Nanobody substitutions against a DUF982 domain-containing protein

Target, a DUF982 domain-containing protein: MADKRFATPLYVADGPRMIREIACLEDAIDFLETLREPVNGTVHDTALKACYRAASGLLAIEHGRRAFESFAMMSRLLEDVPPQPWKIPQEAGAGGGAAA

Starting nanobody, numbered sequentially along the chain: QVQLVESGGGLVQAGGSLRLSCAASGRTDSILAIGWFRQAPGKEREIVGAINWNADITYYADSVRGRVTISRDYAQNTVYLQMNSLKPEDTAVYYCAARTKERSGSIYSPGAYAYWGQGTQVTVSS

This is the structural model for those sequences.
């Protein structure tokens, strides 16, 4: 399987208490297709199409990443997780504990 | 919950064309995407392409890009795999599979697909 990894991962809210890491096109497609409550159908579909096209080699991997990032920003899902010596709490898919 | 039936397989000469059908029934409103996979003798099942159920958004594997087209008939809940310029290495059993919220994972991985058809044989002679 070809490596479709992003240069740097993205972090998105996955529910009210969890942050999920999106490190590759496969993660982005999985998130977009399985999103429980789809928001902004046009922006969602645009991002999904860009990720599919990037997975097919018709777009650069980073083009798919930027399209996903735009979707996440416009949907208010994007989390700013800066590089740090220690880790900030994150989504459940990244092993996060939920705040009670 | 979702039933899938492939049809359209058969014997075809190299350079020829074939259209496979995948008829979906049951809880088709739960389908997120349909993937086409193939398995040649002695090989692992591999993705050929996929189509998102709600939009005209398709993926094609490198090995078939430019030679296949996936389309959907929304009225009949049927997905087609049109294969052109067929080669002997395209000989395999072809499966359609449905992605639902029951499974997450890579669109390339059989494990991301919860429901599978029984398969249809495609044989390409030289």

All structures and binding effects described here are computed predictions, not measurements.

1. What follows from A50S, S106T and Y108M? The binder's Ala50 (CDR2) grazes target Tyr52, while Ser106 and Tyr108 (CDR3) rest against target Glu26. The candidate ranks lower than the starting design, which remains the current lead. No reliable pose emerges, so the cause is unclear, though flexible methionine may replace a flat ring poorly.

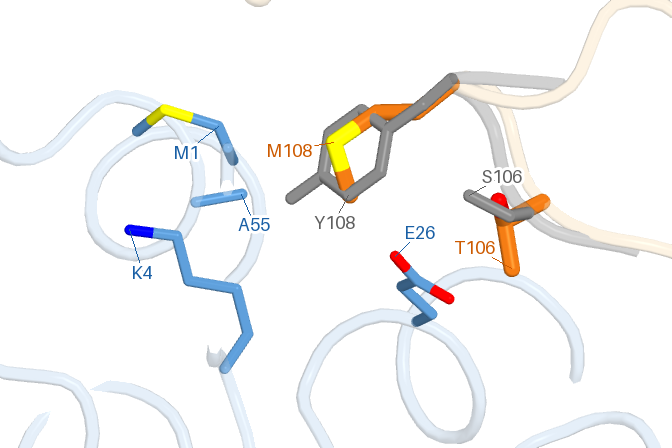
Y108M and S106T near target Lys4, Glu26 and Ala55, with old side chains gray, new ones orange and target residues blue. Throughout, dashed lines are the polar contacts of just the one model drawn; the description keeps to bonds found in a majority of the models.

2. How does a candidate with I57R, T58I and S104D fare? In CDR2, Ile57 packs against target Leu48, Lys49 and Tyr52, and Thr58 brushes target Tyr52 and Ser56; Ser104 in CDR3 skims target Asp30. By the model, it is far less likely to bind. Its placement is uncertain, but like charges may be to blame: arginine near Lys49, aspartate near Asp30.

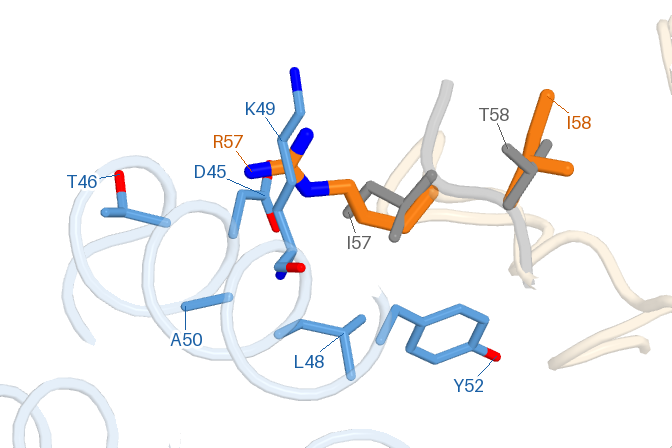
I57R and T58I, overlaid on the earlier pose, with target Leu48, Lys49 and Tyr52.

3. Suppose S104D comes with Y59L and G105T instead? Tyr59 in CDR2 covers target Tyr52, Ala55 and Ser56, and Gly105 hydrogen-bonds through its backbone to target Asp30, which Ser104 just reaches. The modelled interaction gets much weaker, with no dependable pose. Leucine may cover less surface than the ring, and threonine may restrict a loop shape that glycine allows.

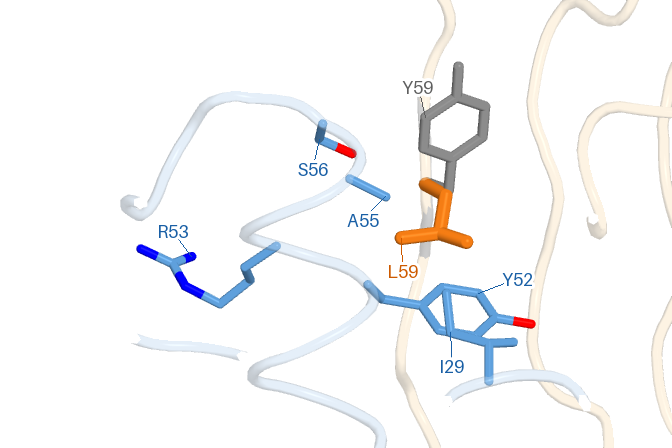
Y59L, overlaid on the earlier pose, with target Tyr52, Ala55 and Ser56.

4. What do A33S, N52A and Y108F do together? The binder's Ala33 (CDR1) lightly touches target Glu33 and Tyr52. Its Asn52 (CDR2) hydrogen-bonds to Glu33 and packs against target Leu48, and Tyr108 lies on target Glu26. This candidate ranks far higher and becomes the current lead, with all three substitutions carried forward. Phe108 contacts target Lys4 and Ala55 as well as Glu26, while binder Ser33 and Ala52 only graze Glu33 and Tyr52. Binder Leu32 now meets Glu33, and Ile107 reaches Tyr52. Closer nonpolar packing may outweigh the lost hydrogen bond, although no single substitution can take the credit.

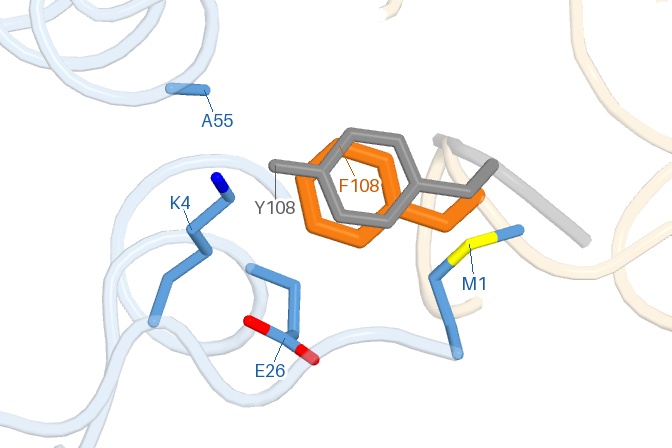
Y108F with target Lys4, Glu26 and Ala55.

5. What happens with T58E and G105R? Thr58 sits at the edge of target Tyr52 and Ser56, and the Gly105 backbone bonds to target Asp30. The pair is predicted to destabilize the complex greatly. Glu58 stays peripheral, and Arg105 loses the backbone bond and hardly reaches Asp30, though binder Lys101 gains contact with target Thr34. Loop geometry here may matter more than an opposite charge.

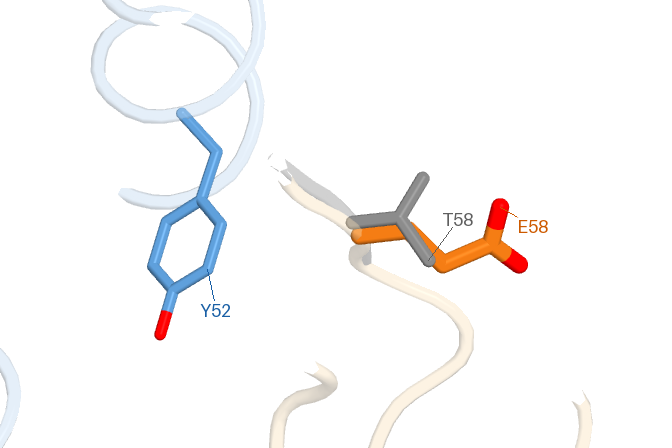
T58E beside target Tyr52.

6. Where do Y59R, S104D and I107L place a candidate? In the current lead, Tyr59 lies across target Tyr52, Ala55 and Ser56, Ser104 hydrogen-bonds to target Asp30, and Ile107 in CDR3 packs against target Ile29 and Tyr52. It ranks far lower and cannot be positioned with confidence. Aspartate would plausibly repel Asp30, and arginine brings charge to an uncharged patch.

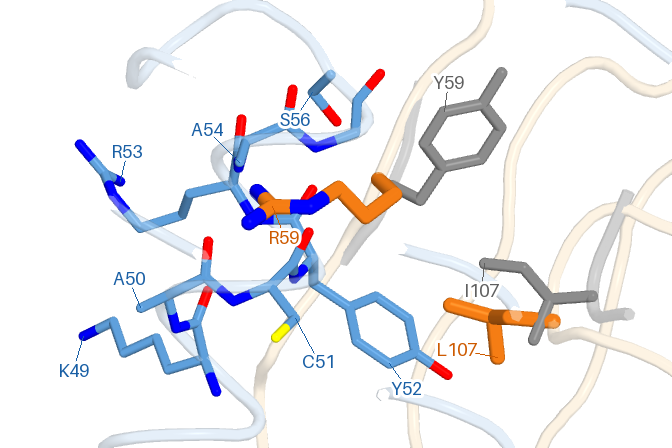
Y59R and I107L, overlaid on the earlier pose, with target Tyr52, Ala55 and Ser56.

7. What is the effect of A50I with I57T? Ala50 has only glancing contact with target Tyr52, while Ile57 spans target Leu48, Lys49 and Tyr52. The modelled interaction gets weaker. Ile50 and binder Ala52 now pack against Tyr52, and Lys101 against target Thr34, but Thr57 lets go of Leu48. In CDR3, Ser106 trades packing for a hydrogen bond to target Glu26, Ser104 loses its bond to target Asp30, and Phe108 leaves target Ala55. Added bulk may shift the binder, and polar threonine may suit Leu48 poorly.

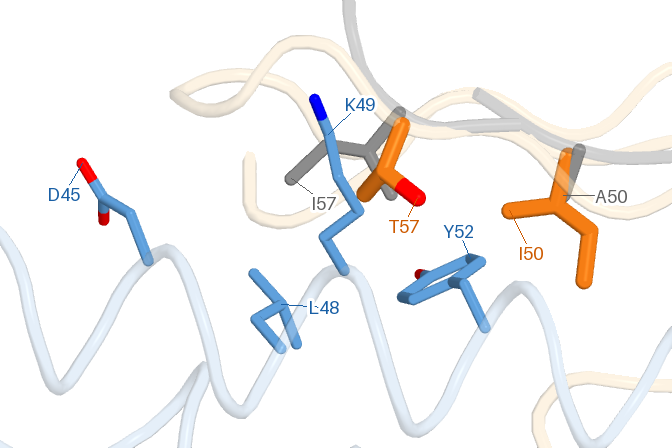
I57T and A50I with target Leu48, Lys49 and Tyr52.

8. How does the model treat S33D plus Y59V? Ser33 brushes target Glu33 and Tyr52, and Tyr59 rests on target Tyr52, Ala55 and Ser56. Binding becomes much less likely by the model, and no trustworthy pose appears. Aspartate may be repelled by Glu33, while valine is probably too short to stand in for the ring.

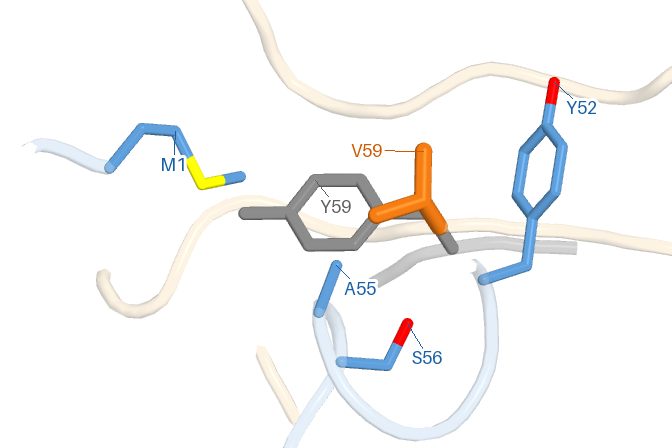
Y59V with target Tyr52, Ala55 and Ser56.

9. What comes of I57L, I107L and F108Y? Ile57 contacts target Leu48, Lys49 and Tyr52; Ile107, target Ile29 and Tyr52; and Phe108, target Lys4, Glu26 and Ala55. These substitutions are predicted to destabilize the complex markedly. Leu57 keeps the same partners, but Leu107 loses Ile29 and Tyr108 loses Ala55. New contacts from binder Thr58 and Arg65 to target Ser56 do not compensate. Tyrosine also misses Ala55 in the starting design, suggesting that its hydroxyl hinders that fit, and isoleucine's branching may help it reach Ile29.

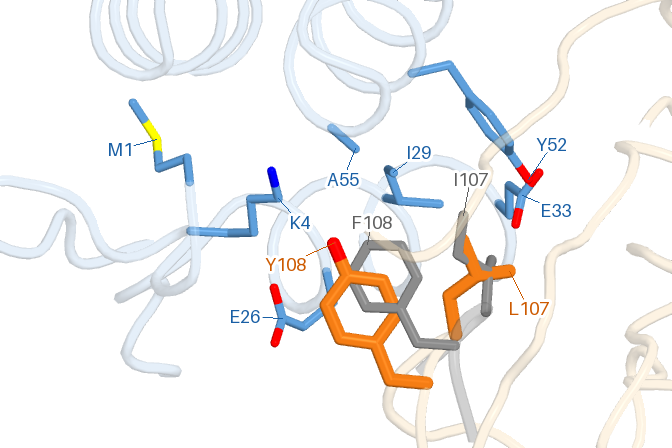
F108Y and I107L with target Lys4, Glu26, Ile29, Tyr52 and Ala55.

10. How do A50Q, R99H and S106Q compare with the current lead? Ala50 skims target Tyr52, Arg99 in CDR3 forms salt bridges with target Asp30 and Glu33, and Ser106 leans on target Glu26. The candidate ranks far lower despite new contacts. Gln50 packs and hydrogen-bonds with Tyr52, Gln106 adds a bond to target Asp27, Ile107 meets Asp30, and the Phe108 backbone bonds to Glu26. However, His99 offers only hydrogen bonds to the acidic pair, and Ser104 loses its bond to Asp30. Mostly neutral histidine probably cannot replace arginine's charge.

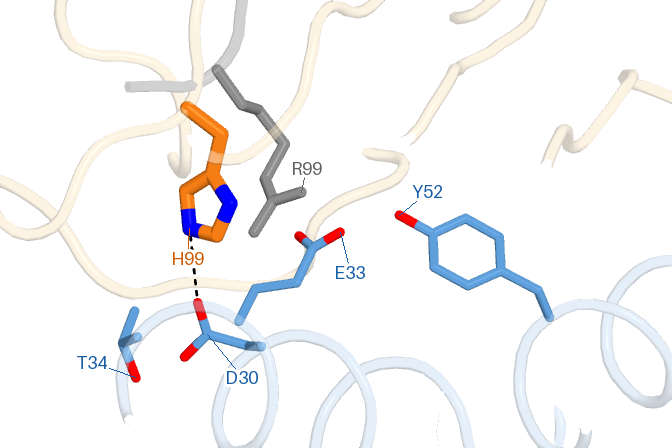
R99H with target Asp30 and Glu33.

11. Which way do L32S, I57L and T58P move the prediction? Leu32 in CDR1 packs against target Glu33, Ile57 against target Leu48, Lys49 and Tyr52, and Thr58 grazes target Tyr52 and Ser56. The modelled interaction gets weaker. Ser32 still touches Glu33, the Pro58 backbone bonds to Ser56, binder Ala52 settles on Tyr52, and Ser106 bonds to target Glu26. Yet Leu57 retains just a light touch on Tyr52. Since leucine keeps its partners in candidate 9, the neighboring proline may be displacing it.

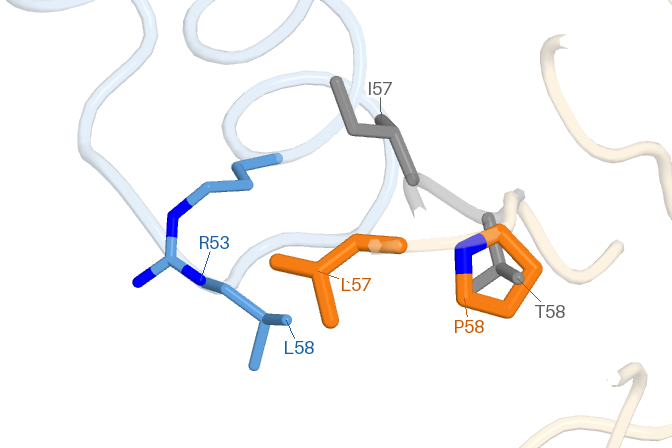
I57L and T58P, with the old binder overlaid on the new pose, near target Arg53 and Leu58.

12. What about S33F, T58I and Y59M? Ser33 is at the margin of target Glu33 and Tyr52, Thr58 at the margin of target Tyr52 and Ser56, and Tyr59 packs against Tyr52, Ser56 and target Ala55. By the model, this candidate is much less likely to bind. With no reliable pose, one can only suspect that phenylalanine crowds the site or that methionine lacks the ring's flat face.

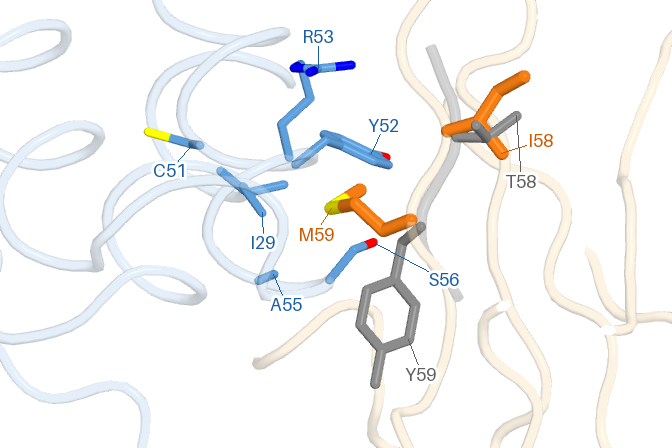
Y59M and T58I, overlaid on the earlier pose, with target Tyr52, Ala55 and Ser56.

13. What results from Y59H, S104T and S106R? Tyr59 covers target Tyr52, Ala55 and Ser56, Ser104 bonds to target Asp30, and Ser106 touches target Glu26. The candidate ranks far lower, and its pose is unresolved. Histidine's smaller, more polar ring may fit poorly. Every replacement of Tyr59 accompanies a large predicted loss, though always alongside other substitutions.

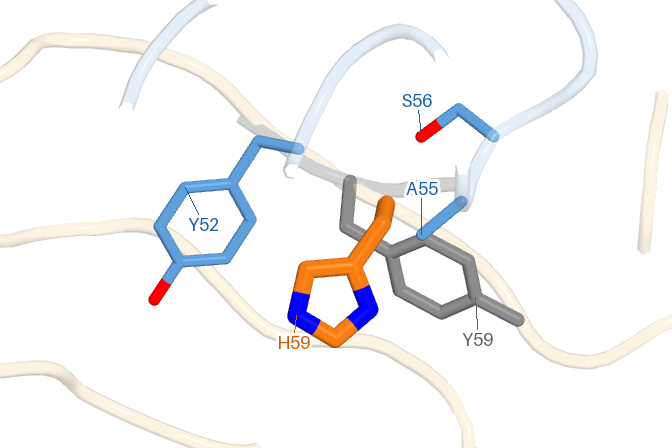
Y59H with target Tyr52, Ala55 and Ser56.

14. What do D29S and A55I bring? Neither the binder's Asp29 (CDR1) nor its Ala55 (CDR2) makes steady contact with the target. The pair is predicted to stabilize the complex, and this candidate becomes the current lead, keeping both. Ser29 remains out of contact, but Ile55 packs against target Asp45, Leu48 and Lys49. Ile57 exchanges Leu48 for target Arg53, and binder Ala52 packs against target Tyr52. The larger nonpolar side chain probably covers more of this helix, though removing Asp29's charge could also contribute.

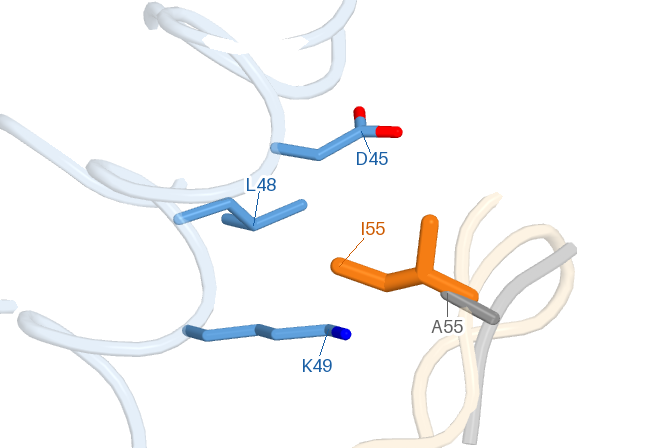
A55I with target Asp45, Leu48 and Lys49.

15. How does the complex respond to A52G and I57V? The binder's Ala52 rests on target Tyr52, and Ile57 on target Lys49, Tyr52 and Arg53. The modelled interaction gets weaker. Gly52 has no steady contact, and Val57 touches target Leu48 in place of Arg53. Each substitution removes a carbon, which likely loosens the packing around Tyr52.

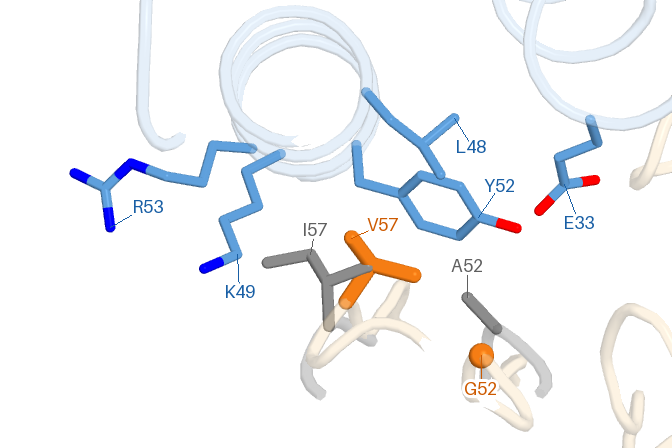
I57V and A52G with target Leu48, Lys49, Tyr52 and Arg53.

16. What is predicted for R99E with I107Q? Arg99 pairs with target Asp30 and Glu33, and Ile107 packs against target Ile29 and Tyr52. Binding is far less likely by the model, which finds no convincing pose. Glutamate presumably turns attraction into repulsion, while glutamine puts a polar group against a nonpolar surface.

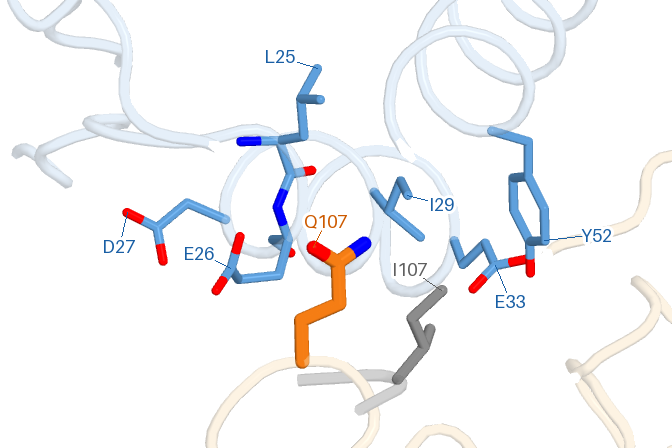
I107Q, overlaid on the earlier pose, with target Ile29, Glu33 and Tyr52.

The best design overall is candidate 14, carrying D29S, A33S, N52A, A55I and Y108F. It ranks far higher than the start, and its interface is predicted with confidence.

Final sequence: QVQLVESGGGLVQAGGSLRLSCAASGRTSSILSIGWFRQAPGKEREIVGAIAWNIDITYYADSVRGRVTISRDYAQNTVYLQMNSLKPEDTAVYYCAARTKERSGSIFSPGAYAYWGQGTQVTVSS

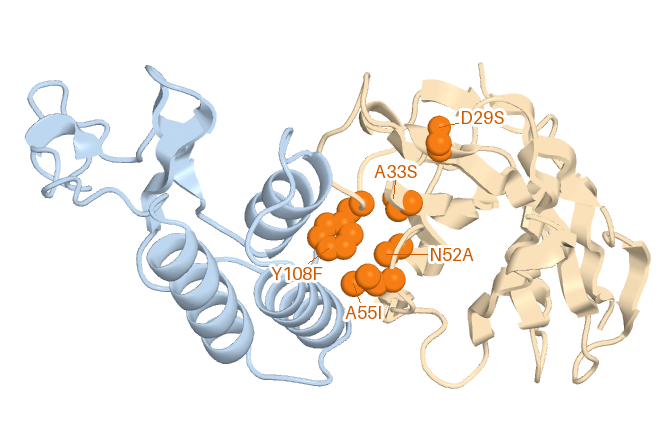
The final complex, with the target pale blue, the binder pale orange and side chains that differ from the start as orange spheres.

The predictions favor a binder that covers the target's helical surface around Tyr52 with nonpolar side chains while complementing its acidic residues. In CDR2, that means a small alanine at 52, isoleucines at 55 and 57 along the target stretch from Asp45 to Arg53, and tyrosine at 59 over target Tyr52, Ala55 and Ser56. Framework Tyr60 and Arg65 hydrogen-bond to Ser56, and Leu32 in CDR1 packs against target Glu33.

In CDR3, the predictions favor positively charged Arg99 facing target Asp30 and Glu33, small Ser104 and Gly105 bonding to Asp30, and Ser106 beside target Glu26. Ile107 supplies nonpolar contact with target Ile29 and Tyr52, and Phe108 lays a ring against target Lys4, Glu26 and Ala55.

They argue against acidic side chains at binder positions 33, 99 and 104, replacing Tyr59 or Gly105, enlarging Ala50, and shrinking or adding polarity to the nonpolar contacts. Because every candidate combines substitutions, these preferences for individual positions remain inferences.